# Mutating a nanobody against a MADF domain-containing protein

The target is a MADF domain-containing protein from Endopterygota.

Target sequence: MMWSGEQLLELISLYQENPVIWDPKNPHYFKKNLKNDAWSNIAHSLERDVEECKNKMISLLASHRREKGKVKKSHSSGRGGDETYKSTWFAYKALAFLGDRNNPRKRRNTEVTALN

Starting nanobody, numbered sequentially: EVQLLESGGGLVQPGGSLRLSCAASGRTSSLRAMGWFRQAPGKGREFVATIRVAIGITYYGDSVKGRFTISRDNSKNTAYLQMNSLRAEDTAVYYCAAATKYRDNLSEEDRYDYWGQGTQVTVSS

Co-folded model of the target and the binder:
């Protein structure tokens, strides 16, 4: 199914509200049943399939990593402020809550690939 | 279960202002949208305004754009409707409504799962 920009932002907000899925500091981070419950609640709130929500979120996190990479490269190139890359991707700010958890890695899988 | 309690209705002169409040209680973590509808005597229920709880996007009915503002206090689970430049045709019972799932087309009353009892707004000389 097609996802509107508003639907994607709602998915991100629901994801943010469920730190058991993404925050290693959450006391239940390693509890598979609680992660599964969180995903079921997210999917129910959006009236979508659980796997559809997981897959879309994986895509959003990958896009966020690419945008962070562009920003990082523009700072390390020694460019002036006008040439510094600023993301225009609609979800970039919405994912800022992740902080350093979703940084680009050196050709390795990120923590996001372990959403299961 | 979510309960909605409206307040702030009353009698006001044309051109005046009024602020309605809708306090949500119960399972408020499930809220996805909060909004307002109104019903004038002898008429159907009309969409006024709604706000998406998490992302803050607002929608307004055509008859109130530019005059009414919906907002929300996340810490109190309370939505507000600031009504300015009030007219006689704004006289109605105003109902708070809430949705606990994501819904599109939030101007339609069937998108909302919970309703308040309503508060009377009367705009009269």
């Amino acid at each position: 199914m097609m996802w509107s920009g508003e639907q994607l932002l709602e998915l991100i907000s629901l994801y943010q509200e469920n730190p058991v899925i993404w925050d290693p500091k959450n006391p239940h981070y390693f509890k598979k049943n609680l992660k599964n419950d969180a995903w079921s609640n997210i999917a129910h709130s959006l009236e979508r399939d659980v796997e559809e929500c997981k897959n879309k979120m994986i895509s959003l996190l990958a896009s966020h990593r690419r945008e962070k990479g562009k920003v990082k490269k523009s700072h390390s190139s020694g460019r002036g402020g006008d040439e510094t890359y600023k993301s225009t991707w609609f979800a970039y700010k919405a994912l800022a809550f992740l902080g350093d958890r979703n940084n680009p890695r050196k050709r390795r899988n990120t923590e996001v690939t372990a959403l299961n | 279960e979510v309960q909605l309690l409206e307040s702030g209705g009353g009698l006001v002169q044309p051109g005046g202002s009024l602020r309605l409040s809708c306090a949500a209680s119960g399972r408020t973590s499930s809220l996805r949208a909060m909004g307002w509808f109104r019903q004038a005597p002898g008429k159907g229920r009309e969409f006024v305004a709604t706000i998406r709880v998490a992302i803050g996007i607002t929608y307004y009915g055509d008859s109130v754009k530019g005059r009414f503002t919906i907002s929300r206090d996340n810490s109190k689970n309370t939505a507000y409707l600031q009504m300015n430049s009030l007219r006689a045709e704004d006289t109605a019972v105003y109902y708070c409504a809430a949705a606990t799932k994501y819904r599109d087309n939030l101007s339609e009353e069937d998108r909302y799962d919970y309703w308040g009892q309503g508060t009377q707004v009367t705009v009269s000389s």

Nothing here is measured in a lab: every structure and every outcome is a computer prediction.

## I55F and Y102F

Q: Are I55F and Y102F together expected to enhance or reduce affinity?

A: They are expected to enhance it greatly. In CDR2, I55 touches the target's L9, whereas F55 also reaches I12, S13 and A94. In CDR3, F102 keeps tyrosine's packing against target Q7 and E10 and its backbone hydrogen bond with S45, while trading L46 for E6. Binder A54 gains contact with target E10, and binder I57 draws away from E6.

Broader hydrophobic packing at 55 may explain the gain, though neither mutation is tested alone. This mutant becomes the current lead.

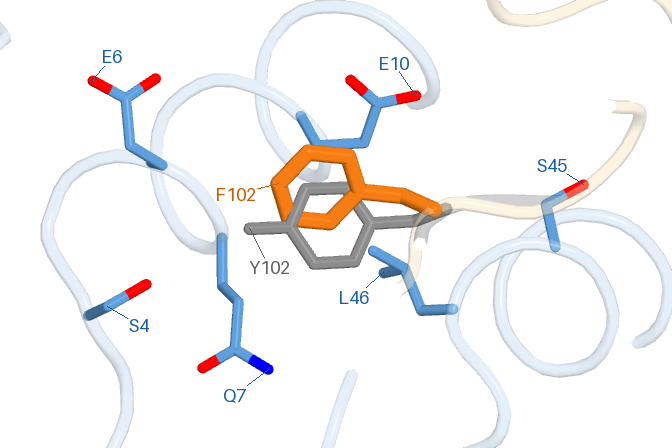
Y102F, with the old side chain in gray, the new one in orange, and target residues including E6, Q7, E10 and S45 in blue. Each close-up shows one of several predicted models, with close polar atoms joined by dashes; a bond that most other predictions lack is treated as absent in the text.

## A54N and F55Y

Q: Consider A54N with F55Y. Does the pair raise, lower or preserve predicted binding?

A: It lowers it sharply. Where A54 simply rests against target E10, N54 hydrogen-bonds to E10 and S13. Y55 bonds to the backbone of target L9 but loses I12. Binder R32 also loses target L14, and binder K101 loses S45. The new hydrogen bonds may not repay the lost packing and the cost of stripping water from polar groups.

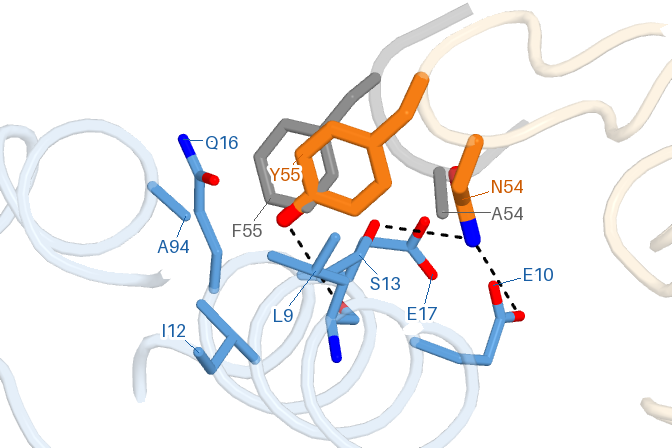
F55Y and A54N beside target L9, E10, I12 and S13.

## I57Y and F102N

Q: I57Y with F102N: keep or toss, binding-wise?

A: Toss; predicted binding is far worse. The mutant has no reliable placement on the target, so its contacts cannot be read. In the current lead, CDR2's I57 only grazes target E6 and L9, while F102 lies against E6, Q7 and E10. A small, polar asparagine probably cannot cover what the ring does.

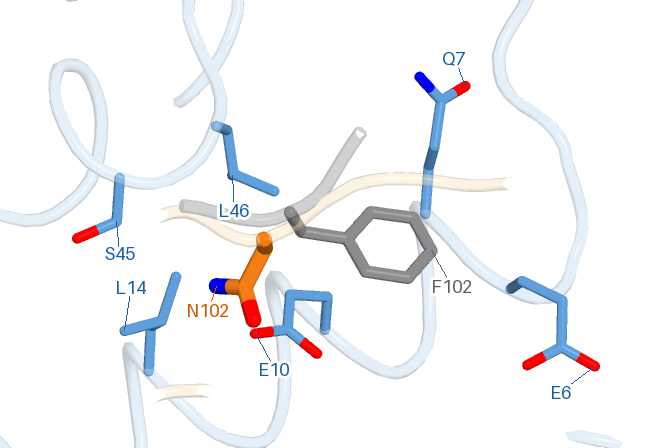
F102N, overlaid on the earlier design's pose, with target E6, Q7, E10 and S45.

## F55I and F102H

Q: What happens to predicted affinity when F55I and F102H are introduced?

A: It falls steeply, and the binding geometry becomes uncertain. Position 55 returns to isoleucine, which in the starting design reaches only target L9. Histidine keeps a ring at 102, but a smaller, more polar one. Packing may therefore suffer in both loops.

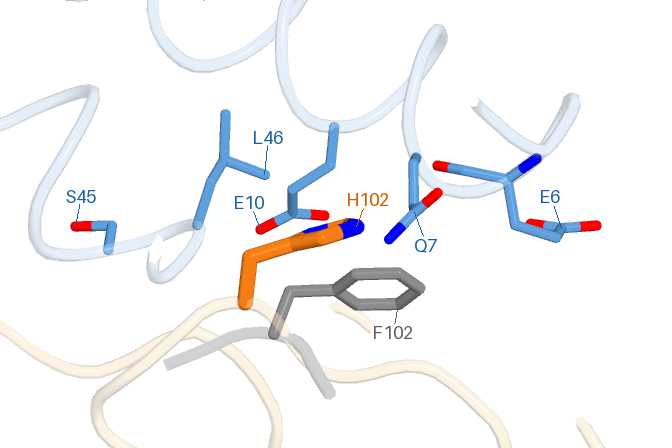
F102H, superposed on the earlier design's pose, near target E6, Q7, E10 and S45.

## F55L and R103Y

Q: Is the F55L and R103Y mutant predicted to retain less affinity than the current lead?

A: Yes, much less, with no dependable pose. Leucine is hydrophobic but may not span target L9, I12, S13 and A94 as F55 does. Meanwhile, CDR3's R103 forms a salt bridge with E47 on a target loop, which neutral tyrosine cannot do.

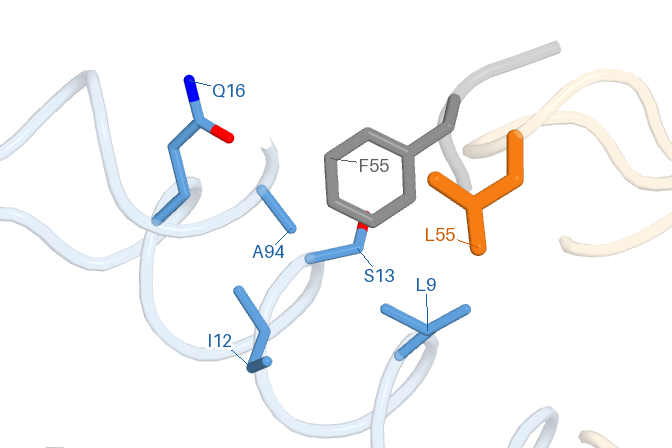
F55L alongside target L9, I12, S13 and A94.

## R32I and F102V

Q: After R32I and F102V, does the nanobody bind more or less avidly in the model?

A: Far less avidly, it seems, and where it sits is unclear. CDR1's R32 pairs with both E10 and E17 on a target helix and leans on L14. Isoleucine has neither the charge nor the reach for that role, and valine offers much less surface than F102. Either change could be responsible.

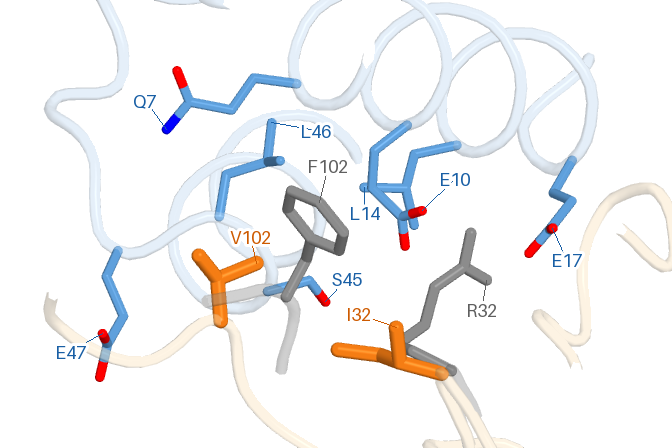
F102V and R32I, set on the earlier design's pose, with target Q7, E10, L14 and E17.

## V53K and F55K

Q: Are V53K and F55K expected to enhance or reduce affinity?

A: Neither; it is expected to stay about level. CDR2's V53 hardly meets target S13 and E17, but K53 makes a salt bridge with E17. K55 still packs against target L9 and A94, presumably through its long hydrocarbon stem, while losing I12 and S13.

The new charge pair may offset the lost packing, so a ring at 55 is not indispensable. The current lead stays unchanged.

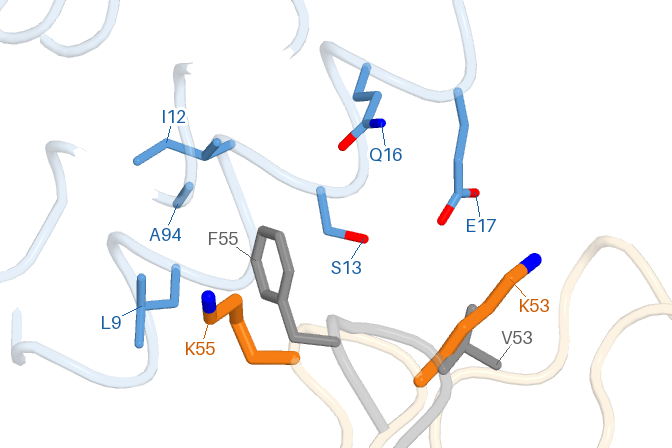
F55K and V53K near target L9, S13, E17 and A94.

## F55N and I57Y

Q: Take F55N with I57Y. Is predicted binding raised, lowered or preserved?

A: It is lowered a great deal, and no convincing complex emerges. Asparagine lacks both phenylalanine's ring and lysine's long stem, so it probably suits target L9 and A94 poorly. Tyrosine also adds bulk at 57, where isoleucine makes only glancing contact.

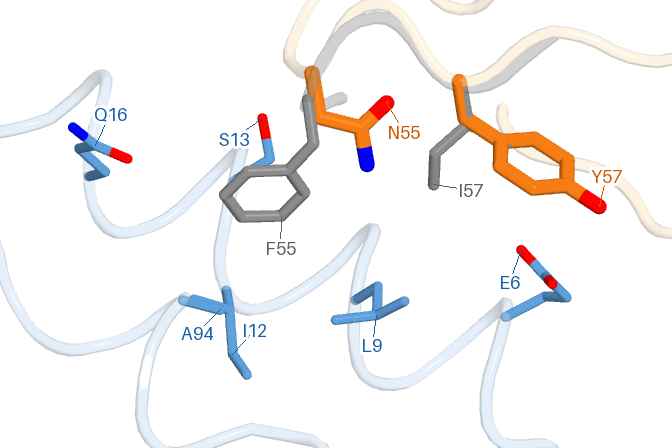
F55N and I57Y, overlaid on the earlier design's pose, with target E6, L9, I12 and A94.

## F55V and I57F

Q: Judged on binding, should F55V with I57F be kept or tossed?

A: Tossed; computed binding worsens markedly, without a trustworthy pose. This mutant in effect moves the ring two residues along CDR2. Valine is probably too short to cover target L9, I12 and A94, and a ring at the edge of the interface does not appear to compensate.

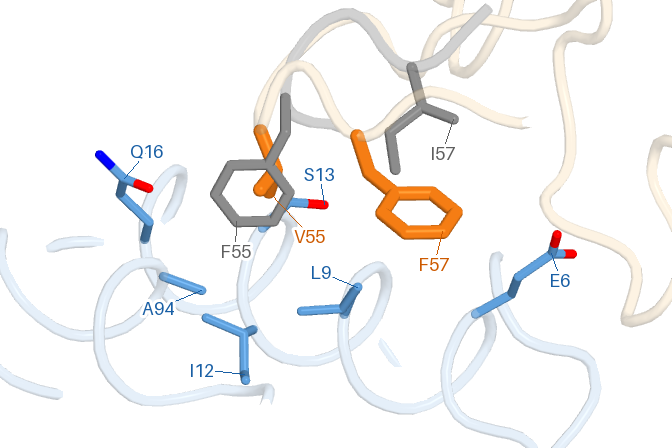
F55V and I57F beside target E6, L9, I12 and A94.

## R32F and R103Y

Q: What do R32F and R103Y do to modelled affinity?

A: It drops heavily, and the nanobody finds no well-defined position. Both mutations replace arginine with a neutral ring, giving up salt bridges to target E10 and E17 from CDR1 and to E47 from CDR3. This acidic surface probably needs some positive charge opposite it.

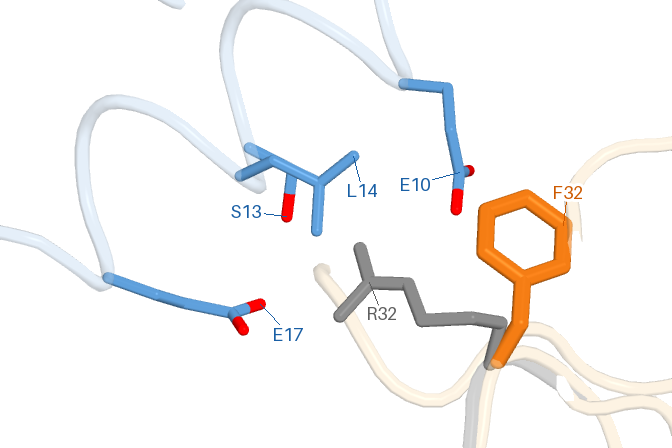
R32F, superposed on the earlier design's pose, with target E10, S13, L14 and E17.

## Y59N and K101L

Q: Is the Y59N and K101L mutant predicted to retain less affinity than the current lead?

A: No, it is predicted to hold more. CDR2's Y59 hydrogen-bonds to target E6, whereas N59 makes no lasting contact. In CDR3, L101 packs against target H44, S45 and E47 as K101 does, but without the salt bridge.

Losing two polar interactions does not explain a gain. Perhaps leucine is easier to bury, while binder R52 and R103 still pair with target E6 and E47. Both mutations carry forward into the current lead.

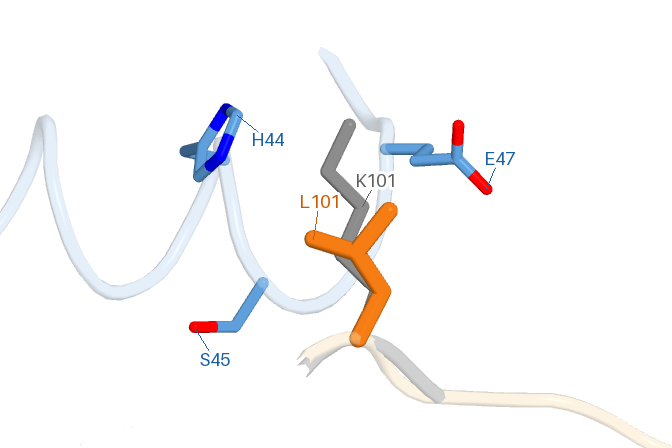
K101L next to target H44, S45 and E47.

## A54R and N105G

Q: With A54R and N105G, is modelled binding more or less avid?

A: Much less avid, it seems, with the pose in doubt. A54 sits against target E10, and arginine may be too large there despite its complementary charge. CDR3's N105 has no consistent target contact, but glycine could loosen the loop.

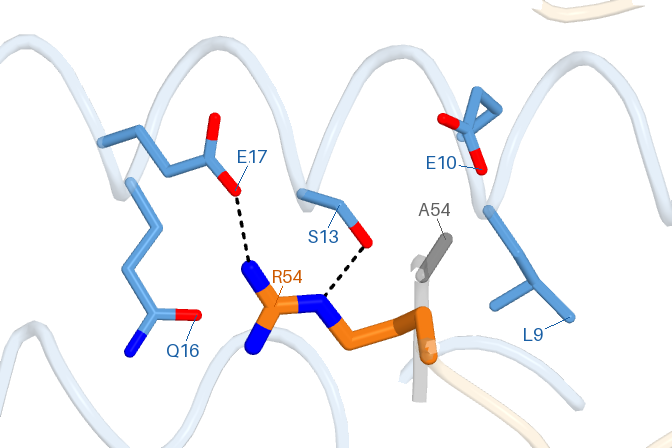
A54R near target L9, E10, S13 and E17.

## F55G and F102R

Q: Should we expect F55G with F102R to enhance or reduce affinity?

A: We should expect a large reduction, and no credible pose is found. Glycine leaves no side chain to cover target L9, I12, S13 and A94. Arginine might seem suited to target E6 and E10, but it displaces a ring that, in the current lead, also packs against Q7 and L46.

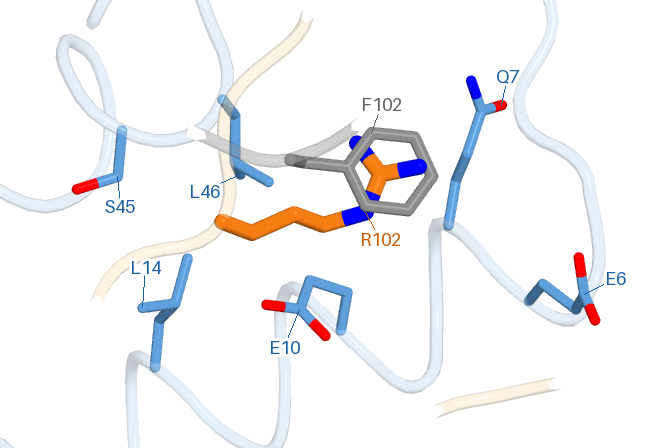
F102R among target E6, Q7, E10 and L46.

## F55L and L101F

Q: Consider F55L with L101F. Does the pair raise, lower or preserve computed binding?

A: It lowers it severely, leaving the docking unresolved. Both positions stay hydrophobic, so shape may matter. Leucine could underfill the target patch around L9 and I12, or phenylalanine could crowd H44, S45 and E47. F55L has now appeared in two weaker mutants, though never alone.

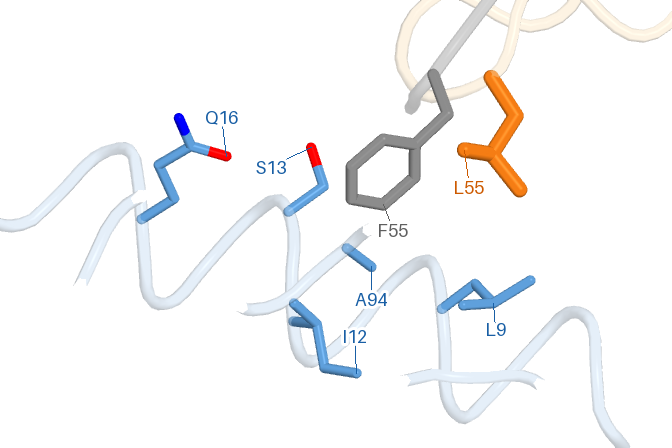
F55L facing target L9, I12, S13 and A94.

## R52Y and F102W

Q: R52Y with F102W: keep or toss for binding?

A: Toss; expected binding is much poorer, and no firm pose results. Tyrosine cannot reproduce the salt bridge from CDR2's R52 to target E6. Tryptophan keeps 102 aromatic, but its double ring may not fit between target Q7, E10 and L46.

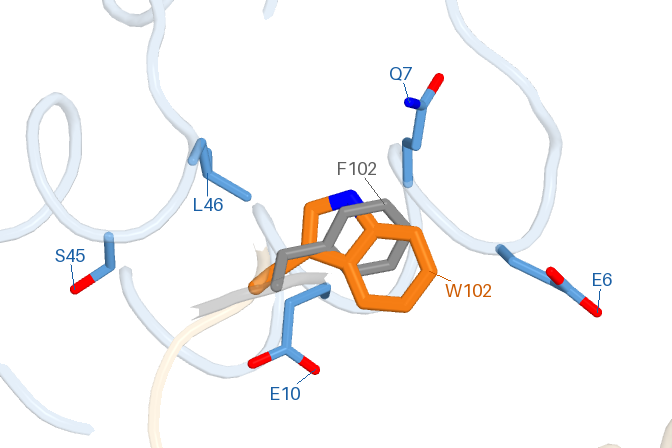
F102W beside target Q7, E10, S45 and L46.

## I57S and F102L

Q: What becomes of predicted affinity with I57S and F102L?

A: It falls a long way, and the nanobody's placement is unreliable. I57 only brushes target L9, which makes 102 the likelier cause. Leucine keeps the hydrophobicity there but lacks a flat face to lay against target Q7 and E10. Serine could still disturb CDR2.

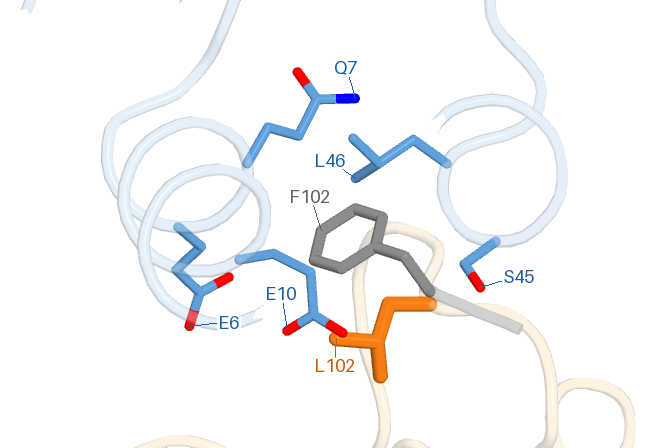
F102L, set on the earlier design's pose, with target E6, Q7, E10 and L46.

## F102R and R103K

Q: Is the F102R and R103K mutant expected to retain less affinity than the current lead?

A: Yes, far less, with no clear binding arrangement. Lysine preserves the charge that R103 presents to target E47, though with a shorter reach. Losing F102's ring is the more drastic change, and added positive charge apparently does not make up for it.

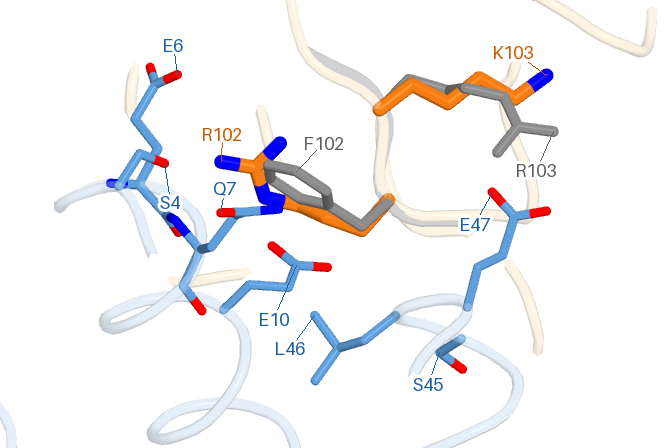
F102R and R103K, overlaid on the earlier design's pose, with target E6, E10, L46 and E47.

## What this target wants from a binder

The best design overall carries I55F, Y59N, K101L and Y102F. It is predicted to bind far better than the starting nanobody, and its interface is modelled with confidence.

Final sequence: EVQLLESGGGLVQPGGSLRLSCAASGRTSSLRAMGWFRQAPGKGREFVATIRVAFGITNYGDSVKGRFTISRDNSKNTAYLQMNSLRAEDTAVYYCAAATLFRDNLSEEDRYDYWGQGTQVTVSS

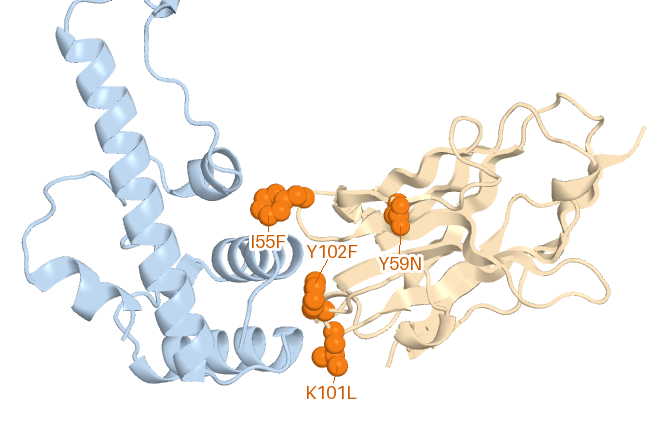
The final complex, with the target in pale blue, the binder in pale orange, and side chains changed from the start as orange spheres.

The predictions favor phenylalanine at binder 55, covering target L9, I12, S13 and A94, and at binder 102, packed against E6, Q7, E10 and L46 with a backbone hydrogen bond to S45. They also favor a small alanine at 54 and, alongside N59, leucine at 101 against target H44, S45 and E47.

Around this packing, arginines meet the target's glutamates: R32 pairs with E10 and E17, R52 with E6, and R103 with E47.

The predictions argue against replacing those arginines, enlarging 54, or moving away from phenylalanine at 55 and 102, although lysine at 55 is tolerated together with K53. Extra hydrogen bonds are no guarantee of a gain. Because every mutant changes two residues, each preference for a single position remains an inference.